How does a binder grip a surface where oily leucines lie among acidic and basic side chains? Covering hydrophobic groups is generally favorable, but burying a charge without a partner is costly, and this site presents both possibilities close together. The target is an Mrr domain-containing protein from Roseiflexus, annotated as a type IV restriction endonuclease, and the sequence may represent just one domain.

Target sequence: MVKRSKPPDFERMAREAGYRITGIEQLRSNRWLLTLSDGNGRTVLVLAQARSLIGSADVQDLWELVRLRNPATGILLALDGSFSPTAHHTCAELRDQRLHLCTSLPSAAISAVEQSSANGAFASSR

The binder is a nanobody, starting from this sequence: DVQLVESGGGLVQAGGSLRLSCAASGFTFNKYNMYWGRQAPGKGREWVSGISGYDGTTAYASSVKGRFTISRDNAKNTLYLQMNNLKPEDTALYYCVKSVLRGGRILKNLDGFAYWGQGTQVTVSS

This is the structural model for those sequences.
């Protein structure tokens, strides 16, 4: 069990990145699911983990959530550590553009622009 | 790949008992929290009971506590619900439910966190 001196301040983290939290579920002592809304009302799921090394099984967990919930973005967030090479490999092999491995929440404004560019490549520029 | 097949439902007199079973396949059964849910006619899906894959901890909705017992047999990949002292308000389609994520806390809100089976009908006559 990983011991933390205090729980993560998810409200501050989300606010600083430009998201609104619509749900927080603690799944384990060191694992949380955050449901965020970006500036365009899109759903972002964050599977946040306070472990020193995050592996391929954690990527698979995120992928199952993303397939079930179909959010605009799914983030595996490393709060205190890093991703193993096998986590990166697994993420790449799944070929799901909704999956991201992050050590901090990406800015909602940058993510929204990136998603709009990808989605609008066939429809229109923004 | 995930398959959850419920059985053991039927028609029973008030005060009677039934034992539901759920045959699970397509995943490593002992790694996941499992649940029973139900849906009464004209109502939404209701959380009934859960059992942790981590430590075997159980939880029950207040309406069934003391009357229902959840259990699992990991060697047989089978989830059970023993229902005693059945009441007409227990009439519902009962679902076997698998957590999307490995282990962890028993969740009371399963929206978007679970795979649901087809269900087995339980009808309790007055």
């Amino acid at each position: 069990m990983v011991k933390r001196s205090k729980p993560p301040d998810f409200e501050r983290m989300a606010r600083e990145a430009g998201y609104r939290i619509t749900g927080i579920e603690q799944l384990r002592s060191n694992r949380w699911l955050l449901t965020l809304s970006d500036g365009n009302g899109r759903t972002v799921l964050v599977l946040a983990q306070a472990r020193s090394l995050i592996g391929s099984a954690d990527v698979q967990d995120l992928w199952e959530l993303v397939r079930l919930r179909n959010p605009a973005t799914g983030i595996l967030l490393a709060l205190d550590g890093s991703f193993s090479p096998t986590a990166h490999h697994t993420c790449a092999e799944l070929r799901d553009q909704r999956l991201h491995l992050c050590t901090s929440l990406p800015s909602a404004a940058i993510s929204a622009v990136e998603q709009s560019s990808a989605n609008g490549a066939f429809a229109s520029s923004r | 790949d995930v398959q959850l097949v419920e059985s053991g439902g039927g028609l029973v007199q008030a005060g009677g008992s039934l034992r539901l079973s759920c045959a699970a396949s397509g995943f490593t059964f002992n790694k996941y929290n499992m649940y029973w849910g139900r849906q009464a006619p004209g109502k939404g899906r209701e959380w009934v009971s859960g059992i942790s894959g981590y430590d075997g901890t159980t939880a029950y909705a207040s309406s069934v506590k003391g009357r229902f017992t959840i259990s699992r047999d990991n060697a047989k990949n089978t989830l059970y619900l023993q229902m005693n002292n059945l009441k007409p308000e227990d009439t519902a389609l009962y679902y076997c439910v698998k957590s999307v994520l490995r282990g962890g806390r028993i969740l009371k809100n399963l929206d978007g966190f679970a795979y649901w089976g087809q269900g087995t009908q339980v009808t309790v006559s007055s």

All structures and binding effects here are computed predictions, not measurements. Residues are numbered sequentially along each chain, not by an antibody scheme. Edits are always to the binder, in its CDR3 loop unless stated otherwise. Each variant is compared with the baseline, the best design so far. The first baseline is the starting design, which has no reliably predicted position on the target.

## Variant 1: positions 112 and 113

Q: Can a variant with glycine 112 to leucine and phenylalanine 113 to proline out-bind the baseline?

A: No, it is predicted to fall short and is set aside. Both edits restrict the backbone, and proline also removes an aromatic ring. Neither design docks convincingly, however, so contacts cannot explain the loss.

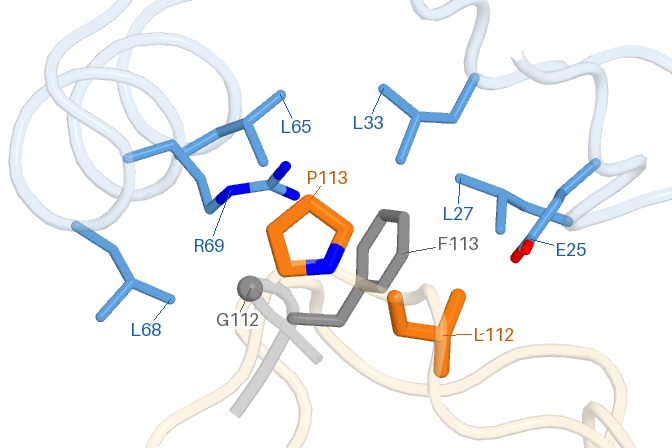
Glycine 112 to leucine and phenylalanine 113 to proline near target Leu33 and Arg69, with old side chains gray, new ones orange and target residues blue. Dashes in these pictures mark polar contacts in a single prediction; the description keeps to bonds found in a majority of the models.

## Variant 2: positions 100 and 115

Q: With valine 100 to asparagine and tyrosine 115 to methionine, does the binder hold the target any differently?

A: Yes, its predicted hold weakens, so the baseline stays. A small hydrophobic side chain turns polar and a ring becomes a flexible chain, but with no dependable placement before or after, the cause is unclear.

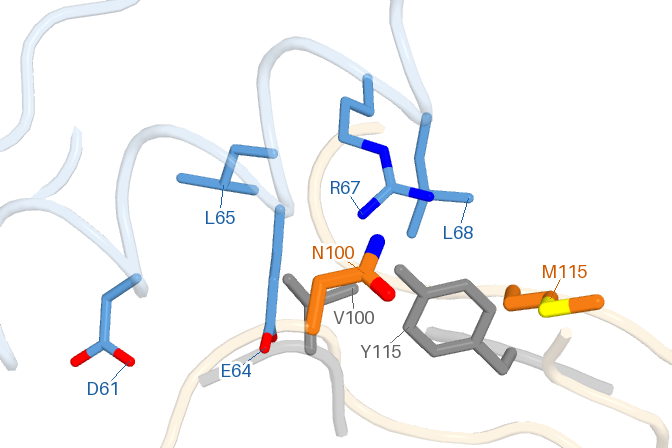
Valine 100 to asparagine and tyrosine 115 to methionine, with target Glu64, Leu65 and Leu68.

## Variant 3: positions 57, 105 and 115

Q: Do threonine 57 to serine in CDR2, arginine 105 to tyrosine and tyrosine 115 to arginine hurt binding?

A: No, together they help the predicted binding greatly and form the new baseline. A credible complex now emerges. Binder Tyr105 lies against target Arg4, Gln26, Leu27 and Arg28, pairs backbone to backbone with Leu27, and hydrogen-bonds to the backbone of Ser29. Binder Arg115 only grazes target Glu64, and binder Ser57 makes no lasting contact.

Tyrosine plausibly suits this strand because it offers a broad face and removes a positive charge near the target's arginines, although no edit is tested alone.

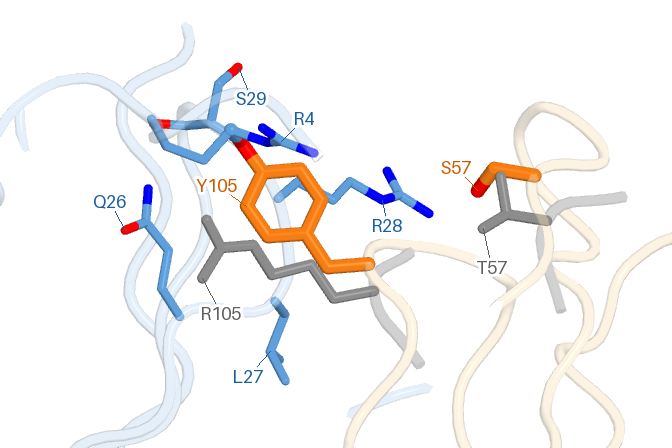
Arginine 105 to tyrosine and threonine 57 to serine, with target Arg4 and Gln26 through Ser29.

## Variant 4: positions 102 and 105

Q: Are arginine 102 to lysine and tyrosine 105 to leucine likely to hurt the interaction?

A: Yes, they are expected to hurt it badly and are dropped. In the baseline, binder Arg102 forms salt bridges with target Asp58 and Asp61 and rests on Ala57, despite the like charges of target Arg28 and Arg31 nearby. Lysine keeps the charge but lacks arginine's flat, hydrogen-bonding head, while leucine lacks the ring and hydroxyl of binder Tyr105. Either change could explain why the complex is no longer well defined.

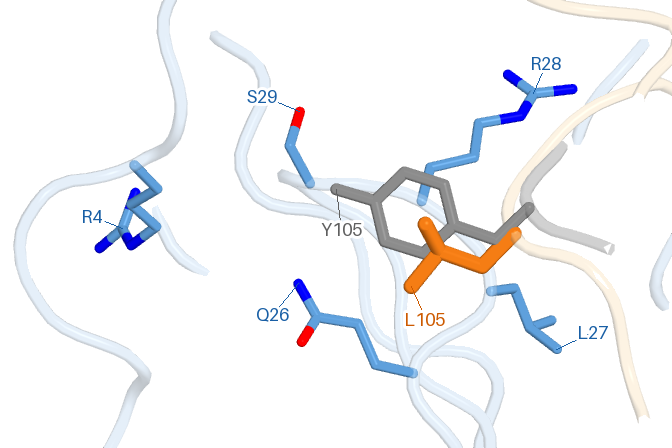
Tyrosine 105 to leucine, with target Arg4 and Gln26 through Ser29.

## Variant 5: positions 100 and 113

Q: Is a variant with valine 100 to aspartate and phenylalanine 113 to isoleucine worse at binding than the baseline?

A: Yes, it is predicted to be far worse, and the baseline stands. Binder Val100 sits on target Leu68, and binder Phe113 covers target Glu25, Leu27, Leu33 and Leu65. The variant has no reliable placement. Putting a charge against a leucine is a plausible cause, but branched isoleucine may also fit poorly.

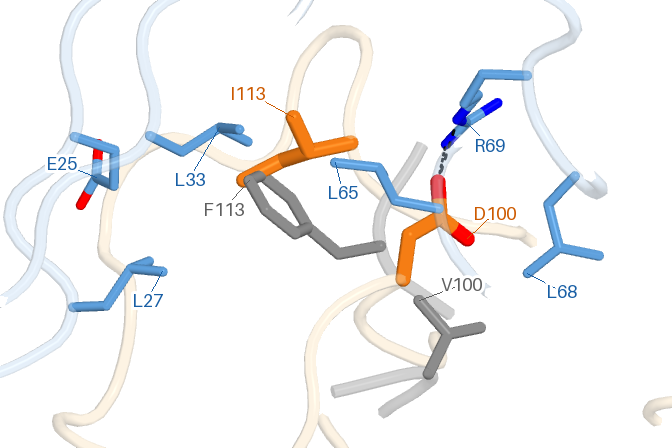
Phenylalanine 113 to isoleucine and valine 100 to aspartate, with target Leu27, Leu33, Leu65 and Leu68.

## Variant 6: position 113

Q: Can the phenylalanine 113 to leucine variant out-bind the baseline?

A: Yes, it is predicted to, and it becomes the baseline. Binder Leu113 nestles against target Leu33, whereas the ring also pressed on Glu25, Leu27 and Leu65. The reduced contact does not itself explain a gain. Perhaps a smaller hydrophobic group lets the loop settle more comfortably.

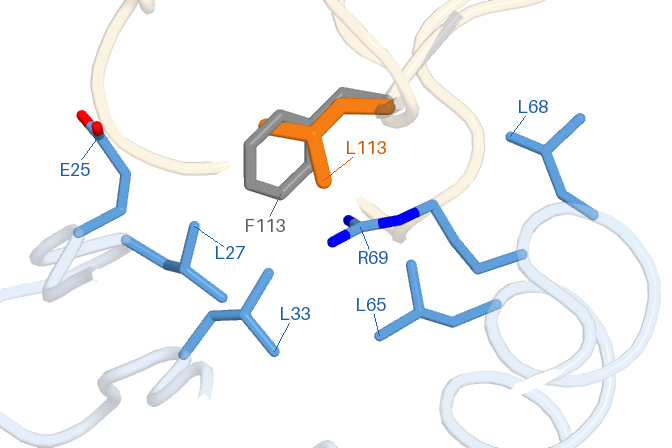
Phenylalanine 113 to leucine, with target Glu25, Leu27, Leu33 and Leu65.

## Variant 7: position 101

Q: If we swap in leucine 101 to valine, does the binder's hold change?

A: Yes, the modelled hold improves, and the edit is kept. Binder Leu101 touches target Leu27 and Asp61, while Val101 keeps Asp61 and trades Leu27 for Leu65. The shorter side chain is still hydrophobic and may fit more snugly against the target's helix.

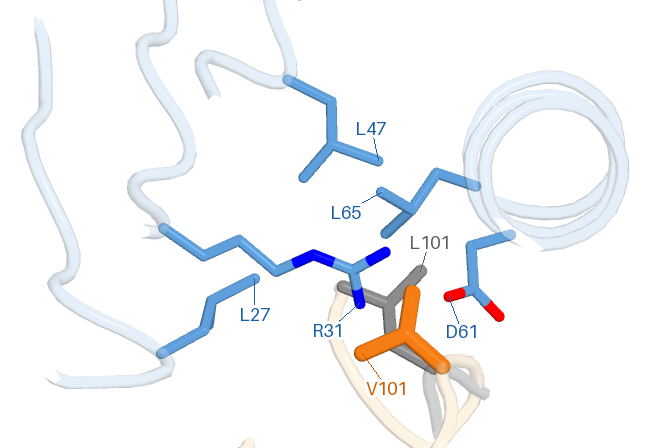
Leucine 101 to valine, with target Leu27, Asp61 and Leu65.

## Variant 8: position 104

Q: Does glycine 104 to asparagine hurt binding to the target?

A: Yes, predicted binding suffers, so glycine stays. Binder Gly104 just brushes target Leu27 and Arg28, while Asn104 leans on Arg28. Binder Gly103 loses its backbone hydrogen bond to target Arg28, though binder Arg102 gains one to target Arg31. The added side chain may disturb how the loop follows the strand.

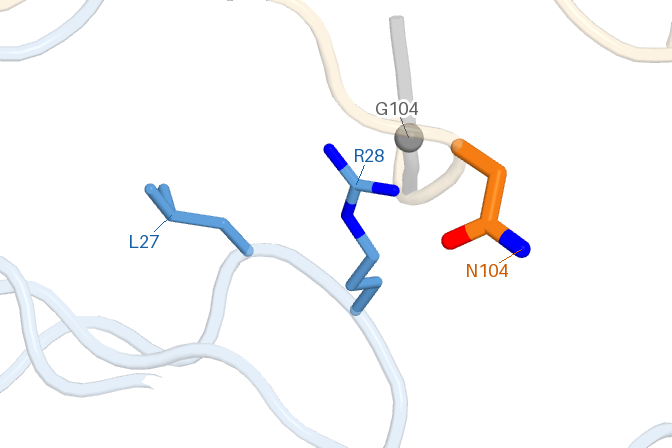
Glycine 104 to asparagine, with target Leu27 and Arg28.

## Variant 9: positions 105, 112 and 115

Q: Would tyrosine 105 to isoleucine, glycine 112 to serine and arginine 115 to isoleucine be likely to hurt the interaction?

A: Yes, the predicted loss is large, and none is kept. Binder Ile105 retains the backbone pairing and packing along target Gln26 to Arg28. It loses tyrosine's reach to target Val2 and Arg4 and its hydrogen bonds to the backbones of Lys3 and Ser29. Binder Ile115 gives up arginine's contact with target Leu68.

Binder Ser112 hydrogen-bonds to and rests on target Arg69, and binder Leu113 firms up against target Leu33. The losses seem to outweigh these gains, though the blame cannot be divided.

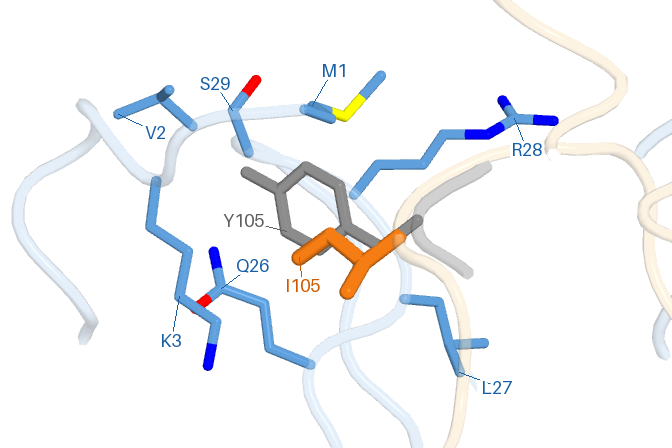
Tyrosine 105 to isoleucine, with target Val2, Lys3 and Gln26 through Ser29.

## Variant 10: positions 55, 113 and 115

Q: Is a variant with aspartate 55 to asparagine in CDR2, leucine 113 to asparagine and arginine 115 to methionine a worse binder?

A: Yes, its computed binding is far worse, so it is discarded. Binder position 55 makes no stable contact either way. Binder Leu113 lightly touches target Glu25, Leu33, Leu65, Leu68 and Arg69, but Asn113 skims only Leu33 and Arg69. Binder Met115 removes a like charge near target Arg67, yet hardly reaches Leu68. Poorer coverage of the target's leucines is a reasonable explanation.

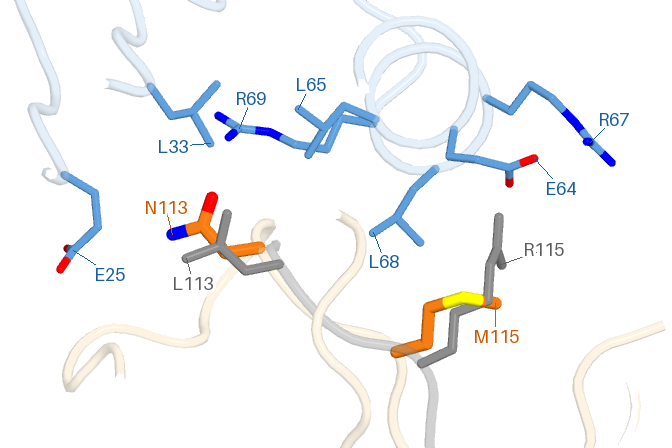
Leucine 113 to asparagine and arginine 115 to methionine, with target Leu33, Arg67, Leu68 and Arg69.

## Variant 11: position 32

Q: Can the tyrosine 32 to phenylalanine variant, edited in CDR1, out-bind the baseline?

A: No, it is predicted to roughly tie, and the baseline stays. Binder Tyr32 has no persistent target contact, and Phe32 only grazes target Asp61. Binder Tyr54 also comes to rest on target Arg28. The lost hydroxyl appears to matter little.

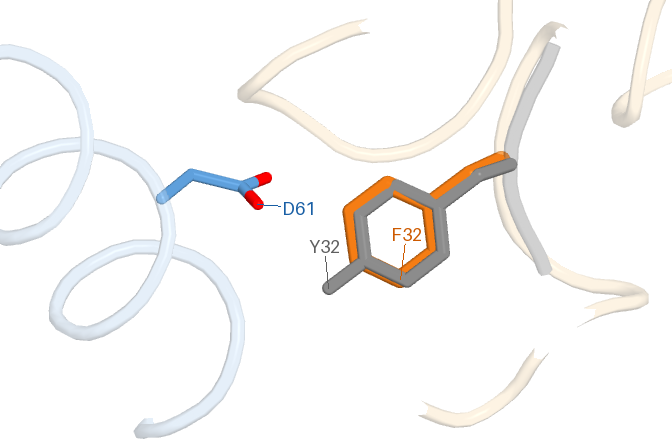
Tyrosine 32 to phenylalanine, with target Asp61.

## Variant 12: position 104

Q: With glycine 104 to alanine, does the binder hold on any differently?

A: Yes, it is predicted to hold less well, so glycine remains. Binder Ala104 makes firmer contact with target Leu27. Binder Arg102 gains a backbone hydrogen bond to target Arg31 and moves away from the like charge of Arg28. These changes look favorable and do not explain the loss. Since asparagine also does worse, the loop may need glycine's backbone freedom.

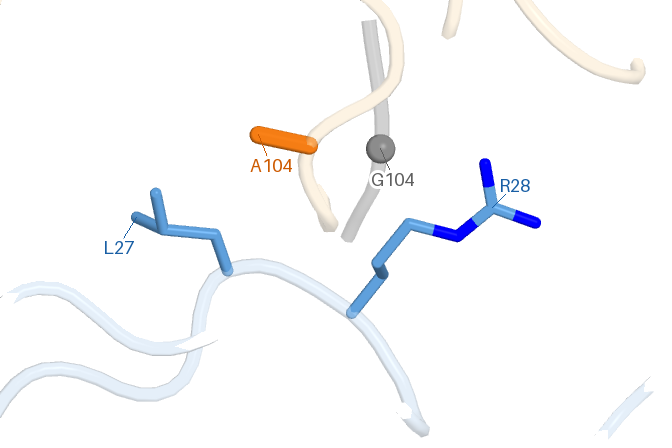
Glycine 104 to alanine, with target Leu27 and Arg28.

## Variant 13: positions 107 and 112

Q: Do leucine 107 to valine and glycine 112 to lysine hurt binding?

A: No, they are predicted to help, and both join the baseline. Binder Val107 rests on target Glu25, as leucine does. Binder Lys112 keeps glycine's backbone hydrogen bond to target Arg69 and adds packing against it, despite their like charges. Binder Tyr105 gains packing on target Ser29, and binder Leu113 on target Glu25 and Leu27. The loop may be better seated overall, but neither edit can take sole credit.

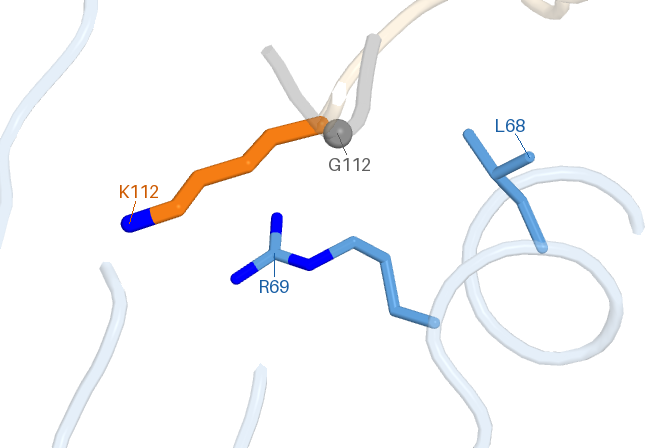
Glycine 112 to lysine, with target Leu68 and Arg69.

## Variant 14: position 113

Q: Is leucine 113 to asparagine likely to hurt the interaction?

A: Yes, it is expected to hurt severely, and leucine stays. Binder Leu113 sits against target Glu25, Leu27 and Leu33, whereas the variant cannot be placed with confidence. Asparagine is similar in size but polar, so this lone edit suggests that the patch needs hydrophobic cover. It could also account for much of the loss in variant 10.

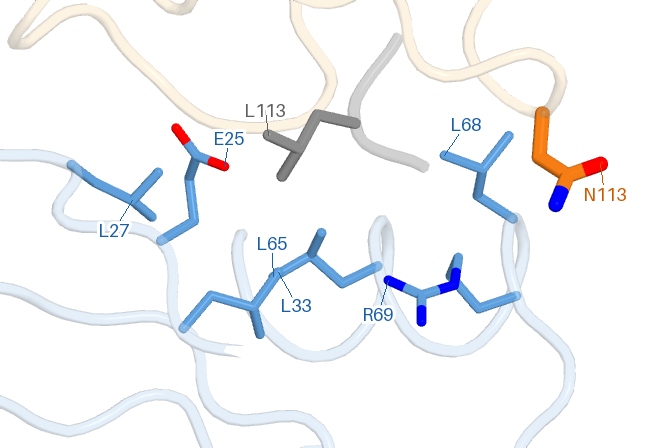
Leucine 113 to asparagine, laid onto the earlier design's pose, with target Glu25, Leu27 and Leu33.

## Variant 15: positions 54, 105 and 114

Q: Is a variant with tyrosine 54 to arginine in CDR2, tyrosine 105 to asparagine and alanine 114 to asparagine worse at binding?

A: Yes, it is predicted to be far worse and is left behind. In the baseline, binder Tyr54 rests on target Arg28, binder Tyr105 spans target Gln26 to Ser29, and binder Ala114 brushes target Leu68. The variant has no clear docking position. Losing the ring at 105 is a likely contributor, but a new arginine near target Arg28 or an amide near Leu68 could also hurt.

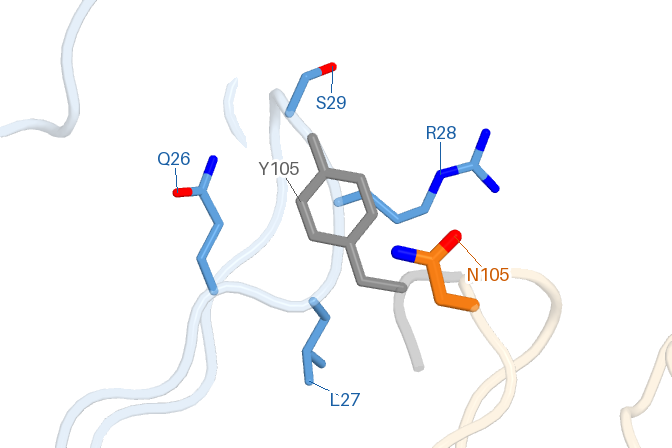
Tyrosine 105 to asparagine, with target Gln26 through Ser29.

## Variant 16: position 54

Q: Can the tyrosine 54 to serine variant, edited in CDR2, out-bind the baseline?

A: No, the prediction is about level, so tyrosine stays. Binder Ser54 loses the ring's contact with target Arg28. A backbone hydrogen bond to that arginine passes from binder Gly103 to binder Arg102, whose charge is no longer close to it, and binder Tyr105 stops packing on target Ser29. The ring at 54 seems dispensable.

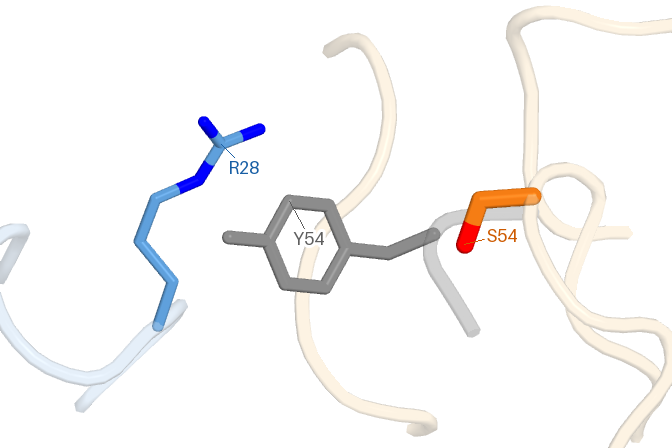
Tyrosine 54 to serine, with target Arg28.

## The resulting design

The best design overall is variant 13, which carries the edits from variants 3, 6 and 7 along with its own. It has a confidently modelled interface and is predicted to bind far better than the start.

Its sequence is: DVQLVESGGGLVQAGGSLRLSCAASGFTFNKYNMYWGRQAPGKGREWVSGISGYDGSTAYASSVKGRFTISRDNAKNTLYLQMNNLKPEDTALYYCVKSVVRGGYIVKNLDKLARWGQGTQVTVSS

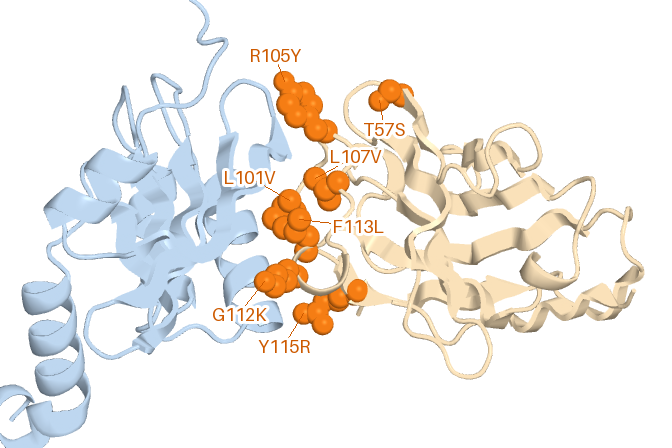
The whole final complex, with the target pale blue, the binder pale orange and side chains that differ from the start as orange spheres.

## What this target wants

The predictions favor a CDR3 loop that bridges the target's Glu25 to Arg28 strand and the helical surface from Ala57 to Arg69. Along the strand, they favor tyrosine at binder position 105, with its broad packing and hydrogen bonds, next to a flexible glycine at 104. Target Asp58 and Asp61 pair with binder Arg102. Every variant replacing Tyr105 or Arg102 does far worse, though always alongside other edits.

The target's leucines favor modest hydrophobic side chains: binder Val100 and Val101 against the helix, and binder Leu113 against target Leu27 and Leu33. Single edits support valine over leucine at 101, and leucine over phenylalanine or asparagine at 113. Binder Val107, Lys112 and Arg115 line the edges, the last two tolerating nearby target arginines, but their individual value is untested. Binder positions 32 and 54 accept the single edits tried.

The predictions argue against a polar side chain at 113, against adding a side chain at 104 and, less certainly, against a polar or charged one at 100. Extra contact alone is no guarantee of better predicted binding.